The target is the Methylated-DNA-[protein]-cysteine S-methyltransferase DNA binding domain-containing protein, from Pseudomonadota.

Target sequence: MADDARERIWRTVGRIPAGQVATYGQVAREAGLGRRARMVGRALRSLPAGSGVPWHRVVNARGEISLPAGSDSAKEQRRRLETEGVIFREGRIDLAKCRWRPSLDELLWGPPVL

Starting binder, the first running best: QEVPDEELSPEERERRAAQKARIRRVFDMLFEENLEDFKEALKSGGSKEDVRNYLRTKKKLKKEEKKAMKKVDQ

This is the structural model for those sequences.
Amino acid sequence: MADDARERIWRTVGRIPAGQVATYGQVAREAGLGRRARMVGRALRSLPAGSGVPWHRVVNARGEISLPAGSDSAKEQRRRLETEGVIFREGRIDLAKCRWRPSLDELLWGPPVL
Amino acid sequence: QEVPDEELSPEERERRAAQKARIRRVFDMLFEENLEDFKEALKSGGSKEDVRNYLRTKKKLKKEEKKAMKKVDQ
């Protein structure tokens, strides 16, 4: 059901630490939704005001804010990321430096996957 | 601090080889993720910056893979 997928997306995004970012596709994969990156965008647009879910830490595959340039929401996203130490160069984040890797230690050193 | 294969039992060597194969499989998935991100960026118009980001991430993943492999040898 859409509510279950939406909650998984919100929970996944909630795990992204300050100063790190994830792409829409990455969030979809981490939430167990395969390649359904559009569901991530829809889920984030449906966040209740004041939820505390760090929607601002989700960017597109180019390392860019996907919201319309100059919109209040795009400015707020950039402001929050910059406050967390994320650096933009010509509107892009260096994903090589900032990419969240939530499961890497578990995948490398944890119990084998079935 | 690295323990050479010669100092390991046959069972320990097999476990080391299995862990290295696991590391390779994990990083192959991450390389594929990076490639898919790059393909998605190209759909949005693609630029020299997209190529640089792809190559920079690939290089970082290679370094991290080497580090993980070296840790297994400890």

Nothing here was measured in a laboratory: every structure, contact and change in binding described below is a computed prediction.

The first variant carries one change, M29→I, in the binder's helix 1. The target is predicted to associate with it about as readily as with the running best, so the change is not carried forward. Neither the old methionine nor the new isoleucine makes a steady contact with the target. Swapping one nonpolar side chain for another away from the contacts probably gives the interface little to respond to.

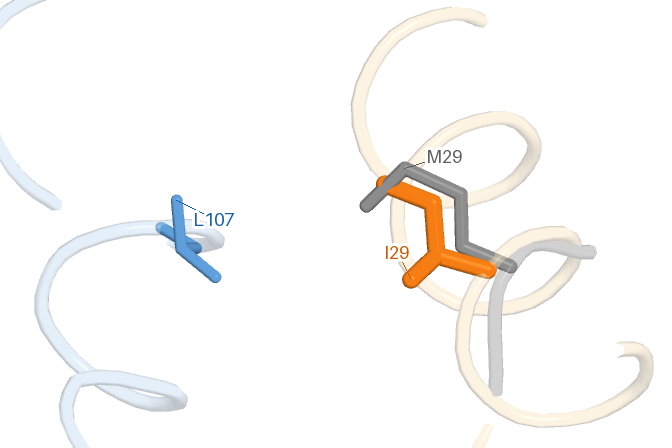
Close-up of M29→I, with the old side chain in gray, the new one in orange and the target's L107 in blue. These views use one predicted model apiece and draw its polar contacts as dashes; the discussion ignores those that don't recur across predictions.

Next comes T57→E, in the binder's helix 2. Predicted binding strength for this variant is higher than for the running best, and the change is kept. The threonine only grazes the target's A96 and R101. The glutamate packs against L95 and A96 and forms salt bridges with the target's R99 and R101. The likely reason is charge: a negative side chain suits a patch with two positive arginines.

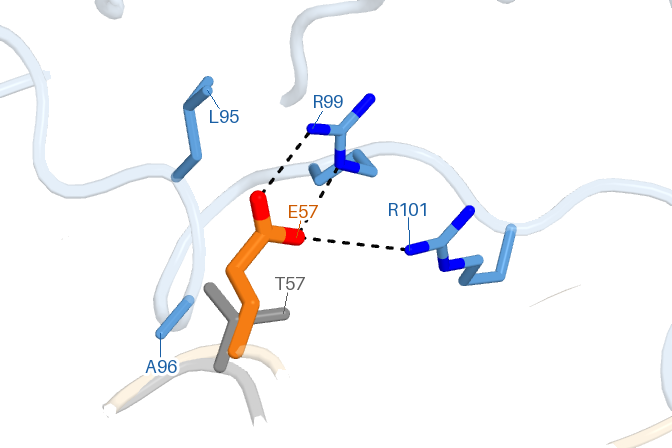
Close-up of T57→E beside the target's L95, A96, R99 and R101.

R15→A + S44→M + N53→Q changes two positions in helix 1 and one in helix 2. Together these changes are predicted to strengthen binding to the target by a wide margin, and all three are carried forward. Position 15 has no steady contact before or after. At position 44, the serine's backbone hydrogen bond to the target's R62 gives way to methionine packing on N60 and R62. At position 53, asparagine has only a slight contact with R62, while glutamine packs on L95 and its side chain hydrogen-bonds to that residue's backbone. Elsewhere, the binder's R22 stops packing on L108. The new contacts at 44 and 53 may both help, but the trial cannot divide the credit.

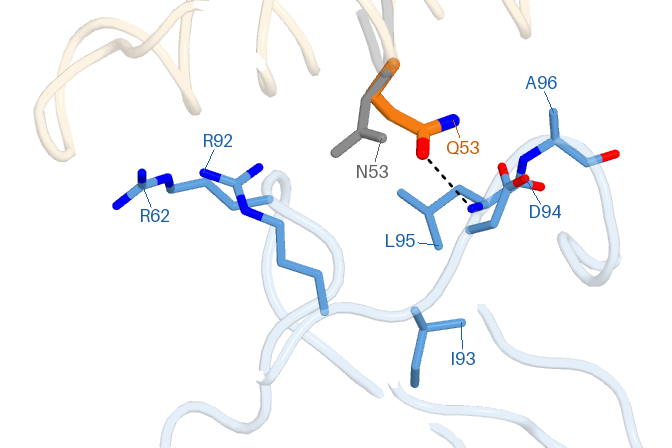
Close-up of N53→Q, with the target's R62, R92, I93, D94, L95 and A96.

E12→Q + E64→M touches one position in each helix. Bearing these substitutions, the binder is expected to bind the target with essentially unchanged strength, and the running best stays as it was. Position 12 makes no steady contact in either form. Position 64 starts with none, and its methionine manages only a light touch on the target's R101 and L104. Contacts this slight would plausibly add little.

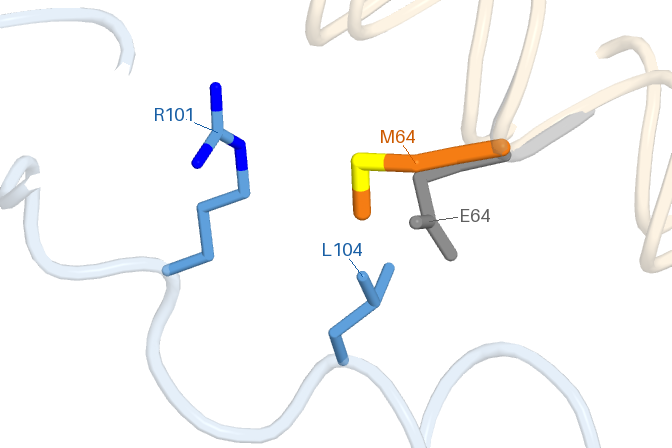
Close-up of E64→M near the target's R101 and L104.

E49→A + K58→L + K71→R makes three changes in helix 2. The target is modelled as associating with this variant about as readily as with the running best, which is therefore retained. Alanine at 49 still packs on the target's R92, as glutamate did. Position 58 has no steady contact either way. Arginine at 71 still packs on W109, as lysine did, and keeps the positive charge. The level result fits an interface whose contacts at these positions hardly change.

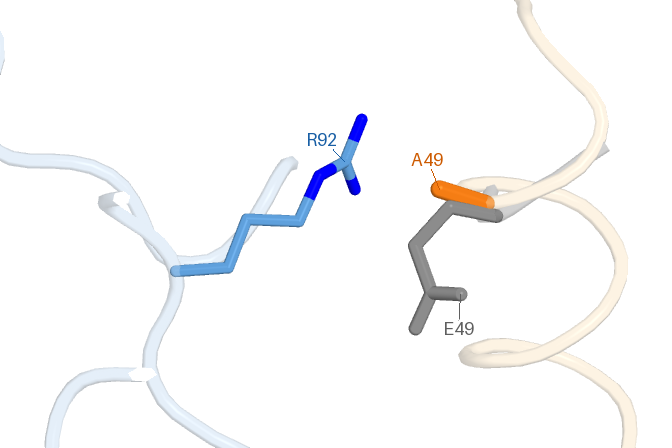
Close-up of E49→A beside the target's R92.

Q19→I + D37→S + Q53→V alters two helix 1 positions and one in helix 2. Predicted binding strength is far lower than for the running best, and none of the changes is kept. In the running best, Q19 packs on the target's W109 and hydrogen-bonds to the backbone of L108. D37 hydrogen-bonds to T23, packs on T23 and A61, and forms salt bridges with R29 and R99. Q53 holds the backbone of L95. The model cannot place the variant reliably, so its new contacts are unknown. Serine's lack of negative charge at 37 may contribute, but the three changes are not separated.

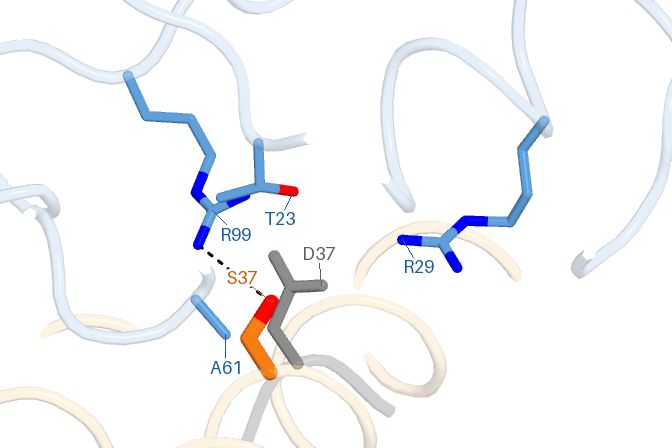
Close-up of D37→S, with the target's T23, R29, A61 and R99.

Q19→R + F27→Y + E40→M lies entirely in helix 1. This combination is predicted to weaken binding to the target severely, and the running best stands. Before the changes, Q19 meets L108 and W109, F27 packs on L108, and E40 packs on A61 of the target. No dependable arrangement emerges afterwards. Tyrosine brings a polar hydroxyl to a leucine-rich surface, which might be unfavorable, yet any of the three changes could be responsible.

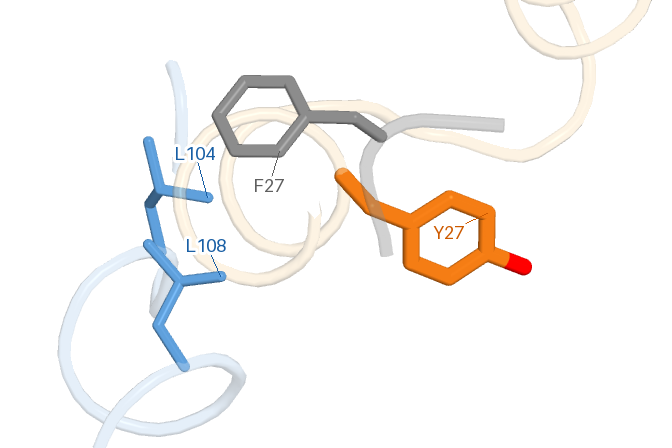
Close-up of F27→Y, laid onto the earlier design's pose, with the target's L104 and L108.

E33→G is a single change in helix 1. With it, the binder is predicted to bind the target much less strongly, so glutamate stays. E33 packs on the target's R29, and the model offers no trustworthy position for the glycine variant. Glycine has no side chain to replace that contact and no negative charge to offer the nearby arginines, a plausible cause of the loss.

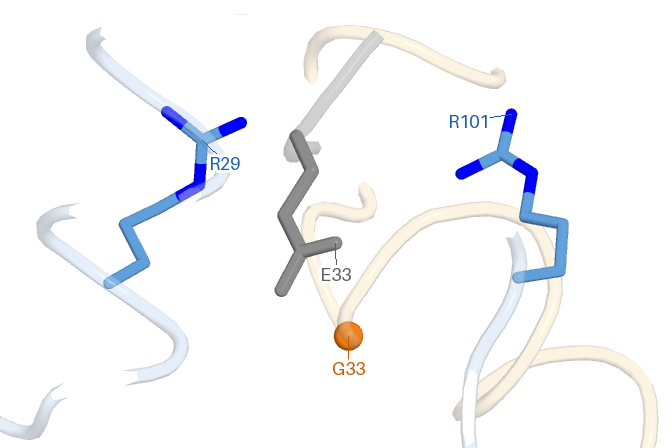
Close-up of E33→G, laid onto the earlier design's pose, with the target's R29 and R101.

K60→L is another single change, this time in helix 2. The target is predicted to associate with this variant far less readily than with the running best, and lysine is retained. K60's side chain hydrogen-bonds to the backbone of the target's A96. Leucine is nonpolar and cannot make that bond, which probably matters here, although the variant's own placement is too uncertain to inspect.

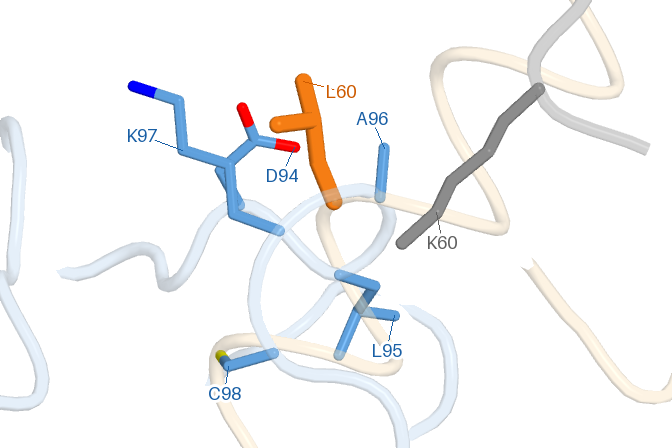
Close-up of K60→L, laid onto the earlier design's pose, with the target's D94, L95, A96, K97 and C98.

V26→A + E32→V + S47→T combines two helix 1 changes with one in the loop between the helices. Binding strength is predicted to be far lower than for the running best, which remains in place. V26 packs on the target's L107 and L108, S47 hydrogen-bonds to R92, and E32 has no steady contact. The variant's pose is unreliable. Alanine's smaller nonpolar surface at 26 could be part of the problem, but nothing here isolates it.

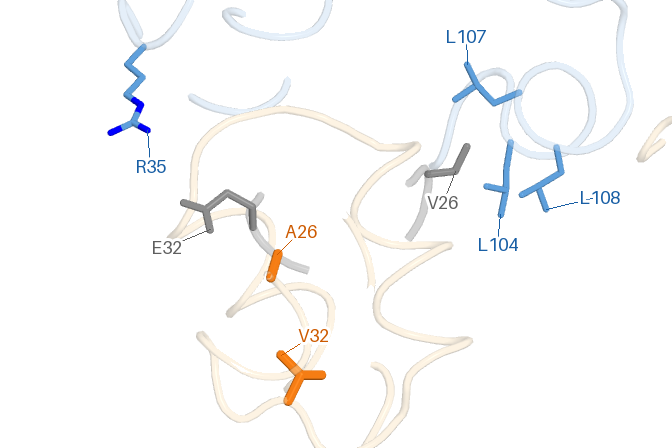
Close-up of V26→A and E32→V, laid onto the earlier design's pose, with the target's R35, L104, L107 and L108.

R22→H + E33→T + A68→E changes helix 1 twice and helix 2 once. The trio is predicted to weaken binding to the target greatly, and it is set aside. R22's side chain hydrogen-bonds to the backbones of the target's E106, L107 and G110; E33 packs on R29; A68 packs on W109. How the altered residues would sit cannot be said with confidence. Threonine, like glycine before it, removes the negative charge at 33, which may account for some of the loss.

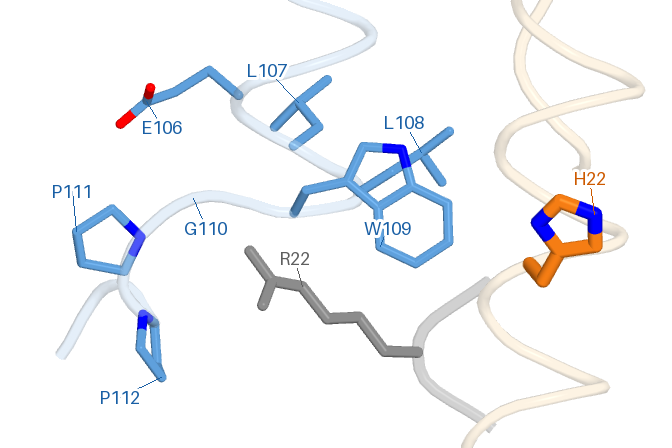
Close-up of R22→H, laid onto the earlier design's pose, with the target's E106, L107, L108, W109, G110, P111 and P112.

Q53→M tests helix 2 position 53 on its own. Bearing this substitution, the binder is predicted to bind the target less strongly, so glutamine is kept. Methionine packs on the target's R62 and L95, but the side-chain hydrogen bond to L95's backbone disappears. The binder's E33 also gains packing on Q26. The extra packing apparently does not make up for the lost polar contact.

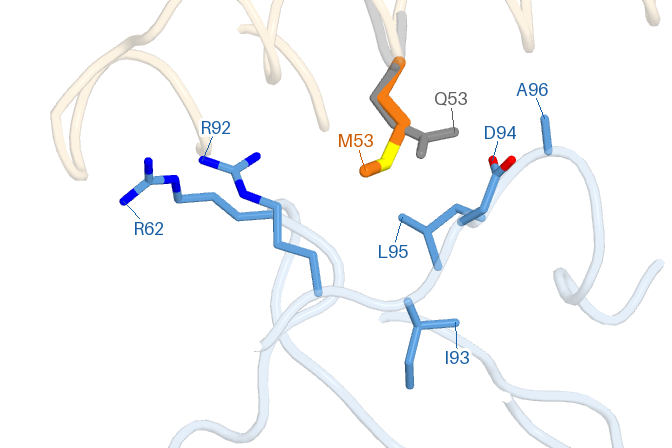
Close-up of Q53→M, with the target's R62, R92, I93, D94, L95 and A96.

Q19→A does the same for helix 1 position 19. The target is predicted to associate with it about as readily as with the running best, and the change is not adopted. Alanine gives up both the hydrogen bond to L108's backbone and the packing on W109. Around it, R22 loses its bonds to the backbones of L107 and G110 but packs on L107; I23 trades L108 for L107; and V26 packs on S103. These rearrangements may offset the loss, which suggests that glutamine's contacts here are not essential.

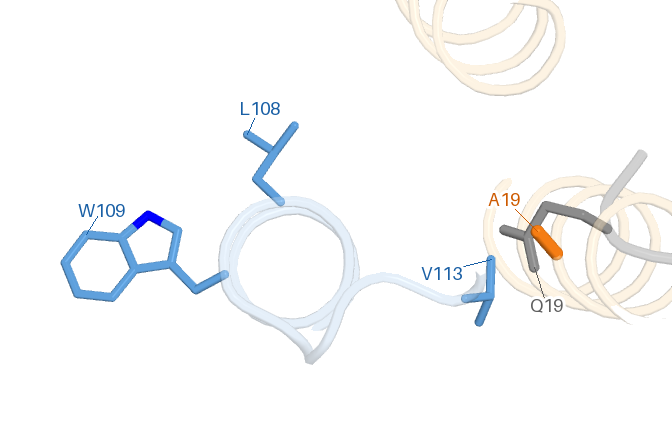
Close-up of Q19→A, with the target's L108, W109 and V113.

Q53→R + E57→Q pairs two helix 2 positions. Predicted binding strength is far lower than for the running best, and both original residues remain. Arginine at 53 packs on the target's R92 and hydrogen-bonds to the backbone of I93, but it sits close to R92's like charge. Glutamine at 57 still packs on A96 but loses L95 and the salt bridges with R99 and R101. The binder's A41 gains packing on R62, while D37 loses T23 and its salt bridge with R29. Unfavorable charge changes at both positions are a reasonable explanation, with their shares unknown.

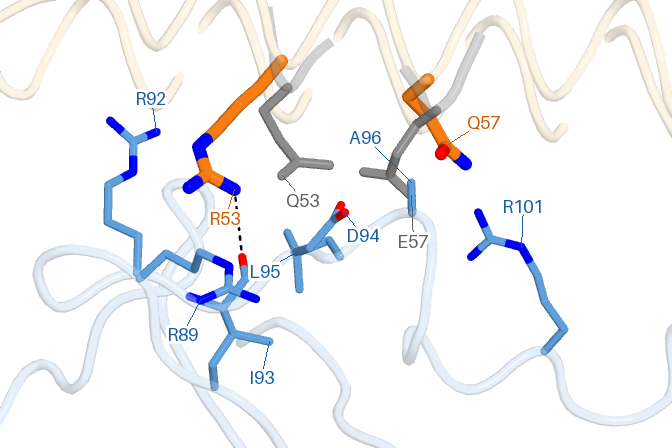
Close-up of Q53→R and E57→Q, with the target's R89, R92, I93, D94, L95, A96 and R101.

A68→M is a single change in helix 2. It is predicted to leave binding to the target essentially unchanged, and alanine stays. The contact moves from W109 to the target's L104, L107 and L108. I23 gains L107, V26 gains S103 and F27 gains L104, but Q19 loses L108 and W109, and R22 loses its bond to E106's backbone. The larger nonpolar side chain seems to exchange contacts rather than add a net benefit.

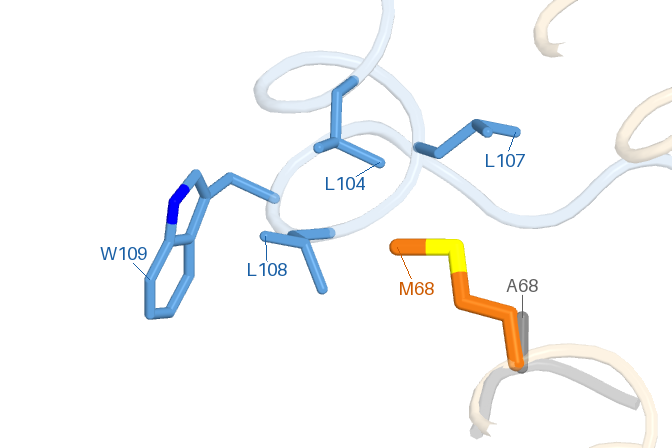
Close-up of A68→M, with the target's L104, L107, L108 and W109.

E57→G returns to helix 2 position 57. Bearing this substitution, the binder is predicted to bind the target much less strongly, and glutamate is retained. Glycine makes no steady contact, so the packing on L95 and A96 and the salt bridges with R99 and R101 all go. The whole pose shifts, and Q19 and R22 lose contacts at the far end of the interface. Losing the charged side chain is the likely trigger.

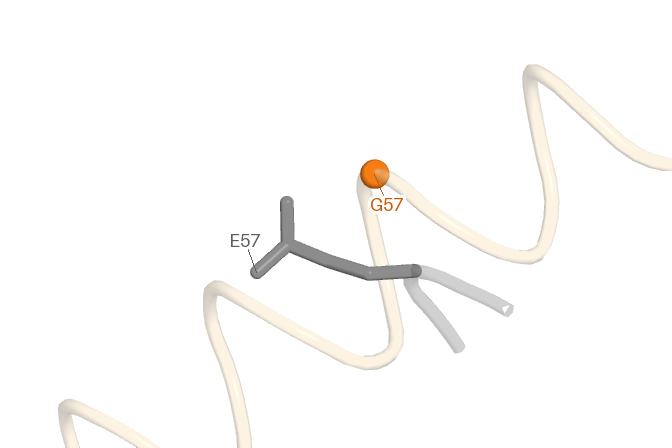
Close-up of E57→G, with the old binder laid onto the new pose and no target residue near enough to be drawn.

R22→E + I23→A changes neighboring positions in helix 1. The target is predicted to associate with this variant far less readily than with the running best, so neither change is kept. R22 bonds to the backbones of E106, L107 and G110, while I23 packs on L108 and W109. The altered pair has no reliably modelled placement. Reversing the charge at 22 and shrinking the nonpolar side chain at 23 could each hurt, and the trial does not tell them apart.

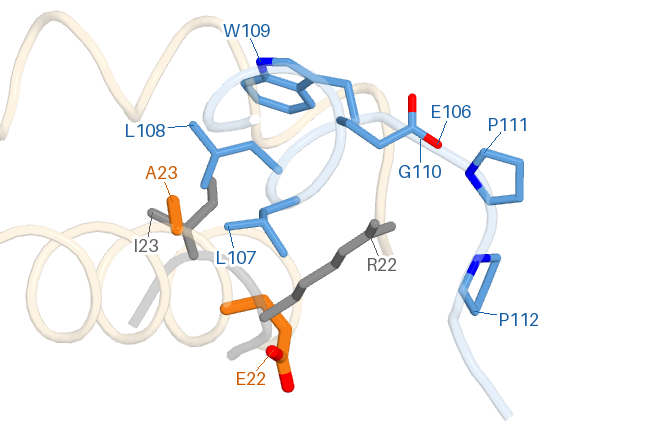
Close-up of R22→E and I23→A, laid onto the earlier design's pose, with the target's E106, L107, L108, W109, G110, P111 and P112.

N34→V + K63→R places one change in each helix. Predicted binding strength is higher than for the running best, and both changes are carried forward. Valine at 34 only brushes the target's R99, and position 63 has no steady contact before or after. Elsewhere, E33 shifts its packing from R29 to Q26, E64 forms a salt bridge with R101, and E57 gives up R101 while keeping R99. The new contact between opposite charges at E64 may help, but the direct contacts of the changed residues do not explain the gain.

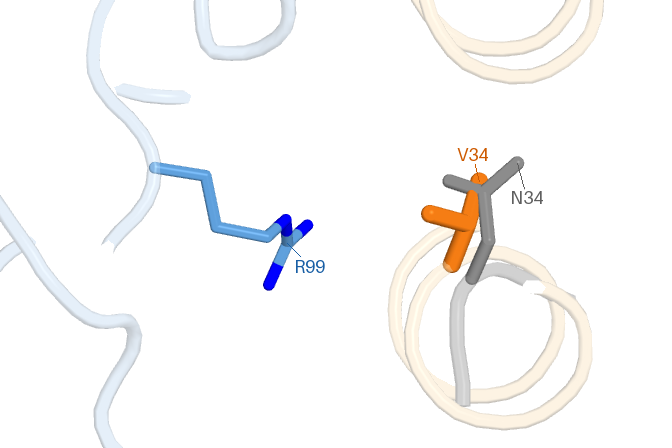
Close-up of N34→V beside the target's R99.

This last variant is the overall best, with predicted binding far stronger than the starting binder's. It carries R15→A, N34→V, S44→M, N53→Q, T57→E and K63→R.

Final binder sequence: QEVPDEELSPEEREARAAQKARIRRVFDMLFEEVLEDFKEALKMGGSKEDVRQYLREKKKLKREEKKAMKKVDQ

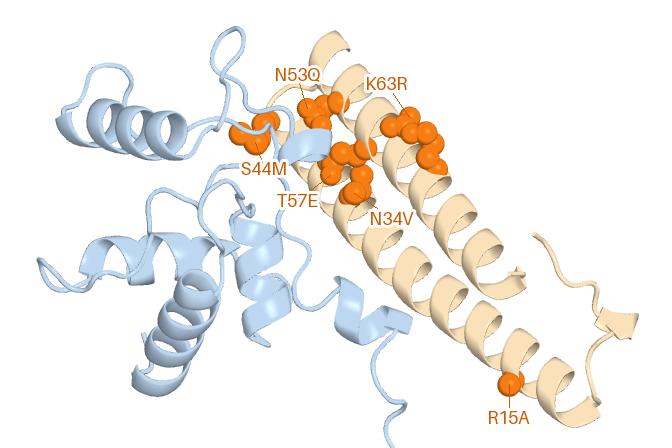
The whole final complex, with the target in pale blue, the binder in pale orange and the side chains that differ from the start shown as orange spheres.

The predictions favor a binder that matches three kinds of surface on this target. Around R29, R99 and R101, they favor negative side chains. The clearest cases are E33 and E57, where glycine alone is costly; D37 and E64 also form salt bridges in the final model, though no single change tests either one. Along L95 and A96, they favor side chains that can hydrogen-bond to the backbone: glutamine at 53, where methionine alone does worse, and lysine at 60, where leucine alone does much worse. Methionine at 44 packs nearby on N60 and R62, but its gain arrives with other changes.

Against L107, L108 and W109, the final model uses nonpolar I23, V26 and F27, with R22 reaching the backbone beside them. Changes at these four positions appear only in losing combinations, so keeping them is prudent rather than proven. There is more freedom at 19, where alanine is tolerated, and at 68, where methionine is.

What to avoid follows from the same pattern: removing the negative charge at 33 or 57, or giving up the polar side chains at 53 or 60. Placing a positive charge at 53, near R92, also looks risky, though that evidence comes from a paired change.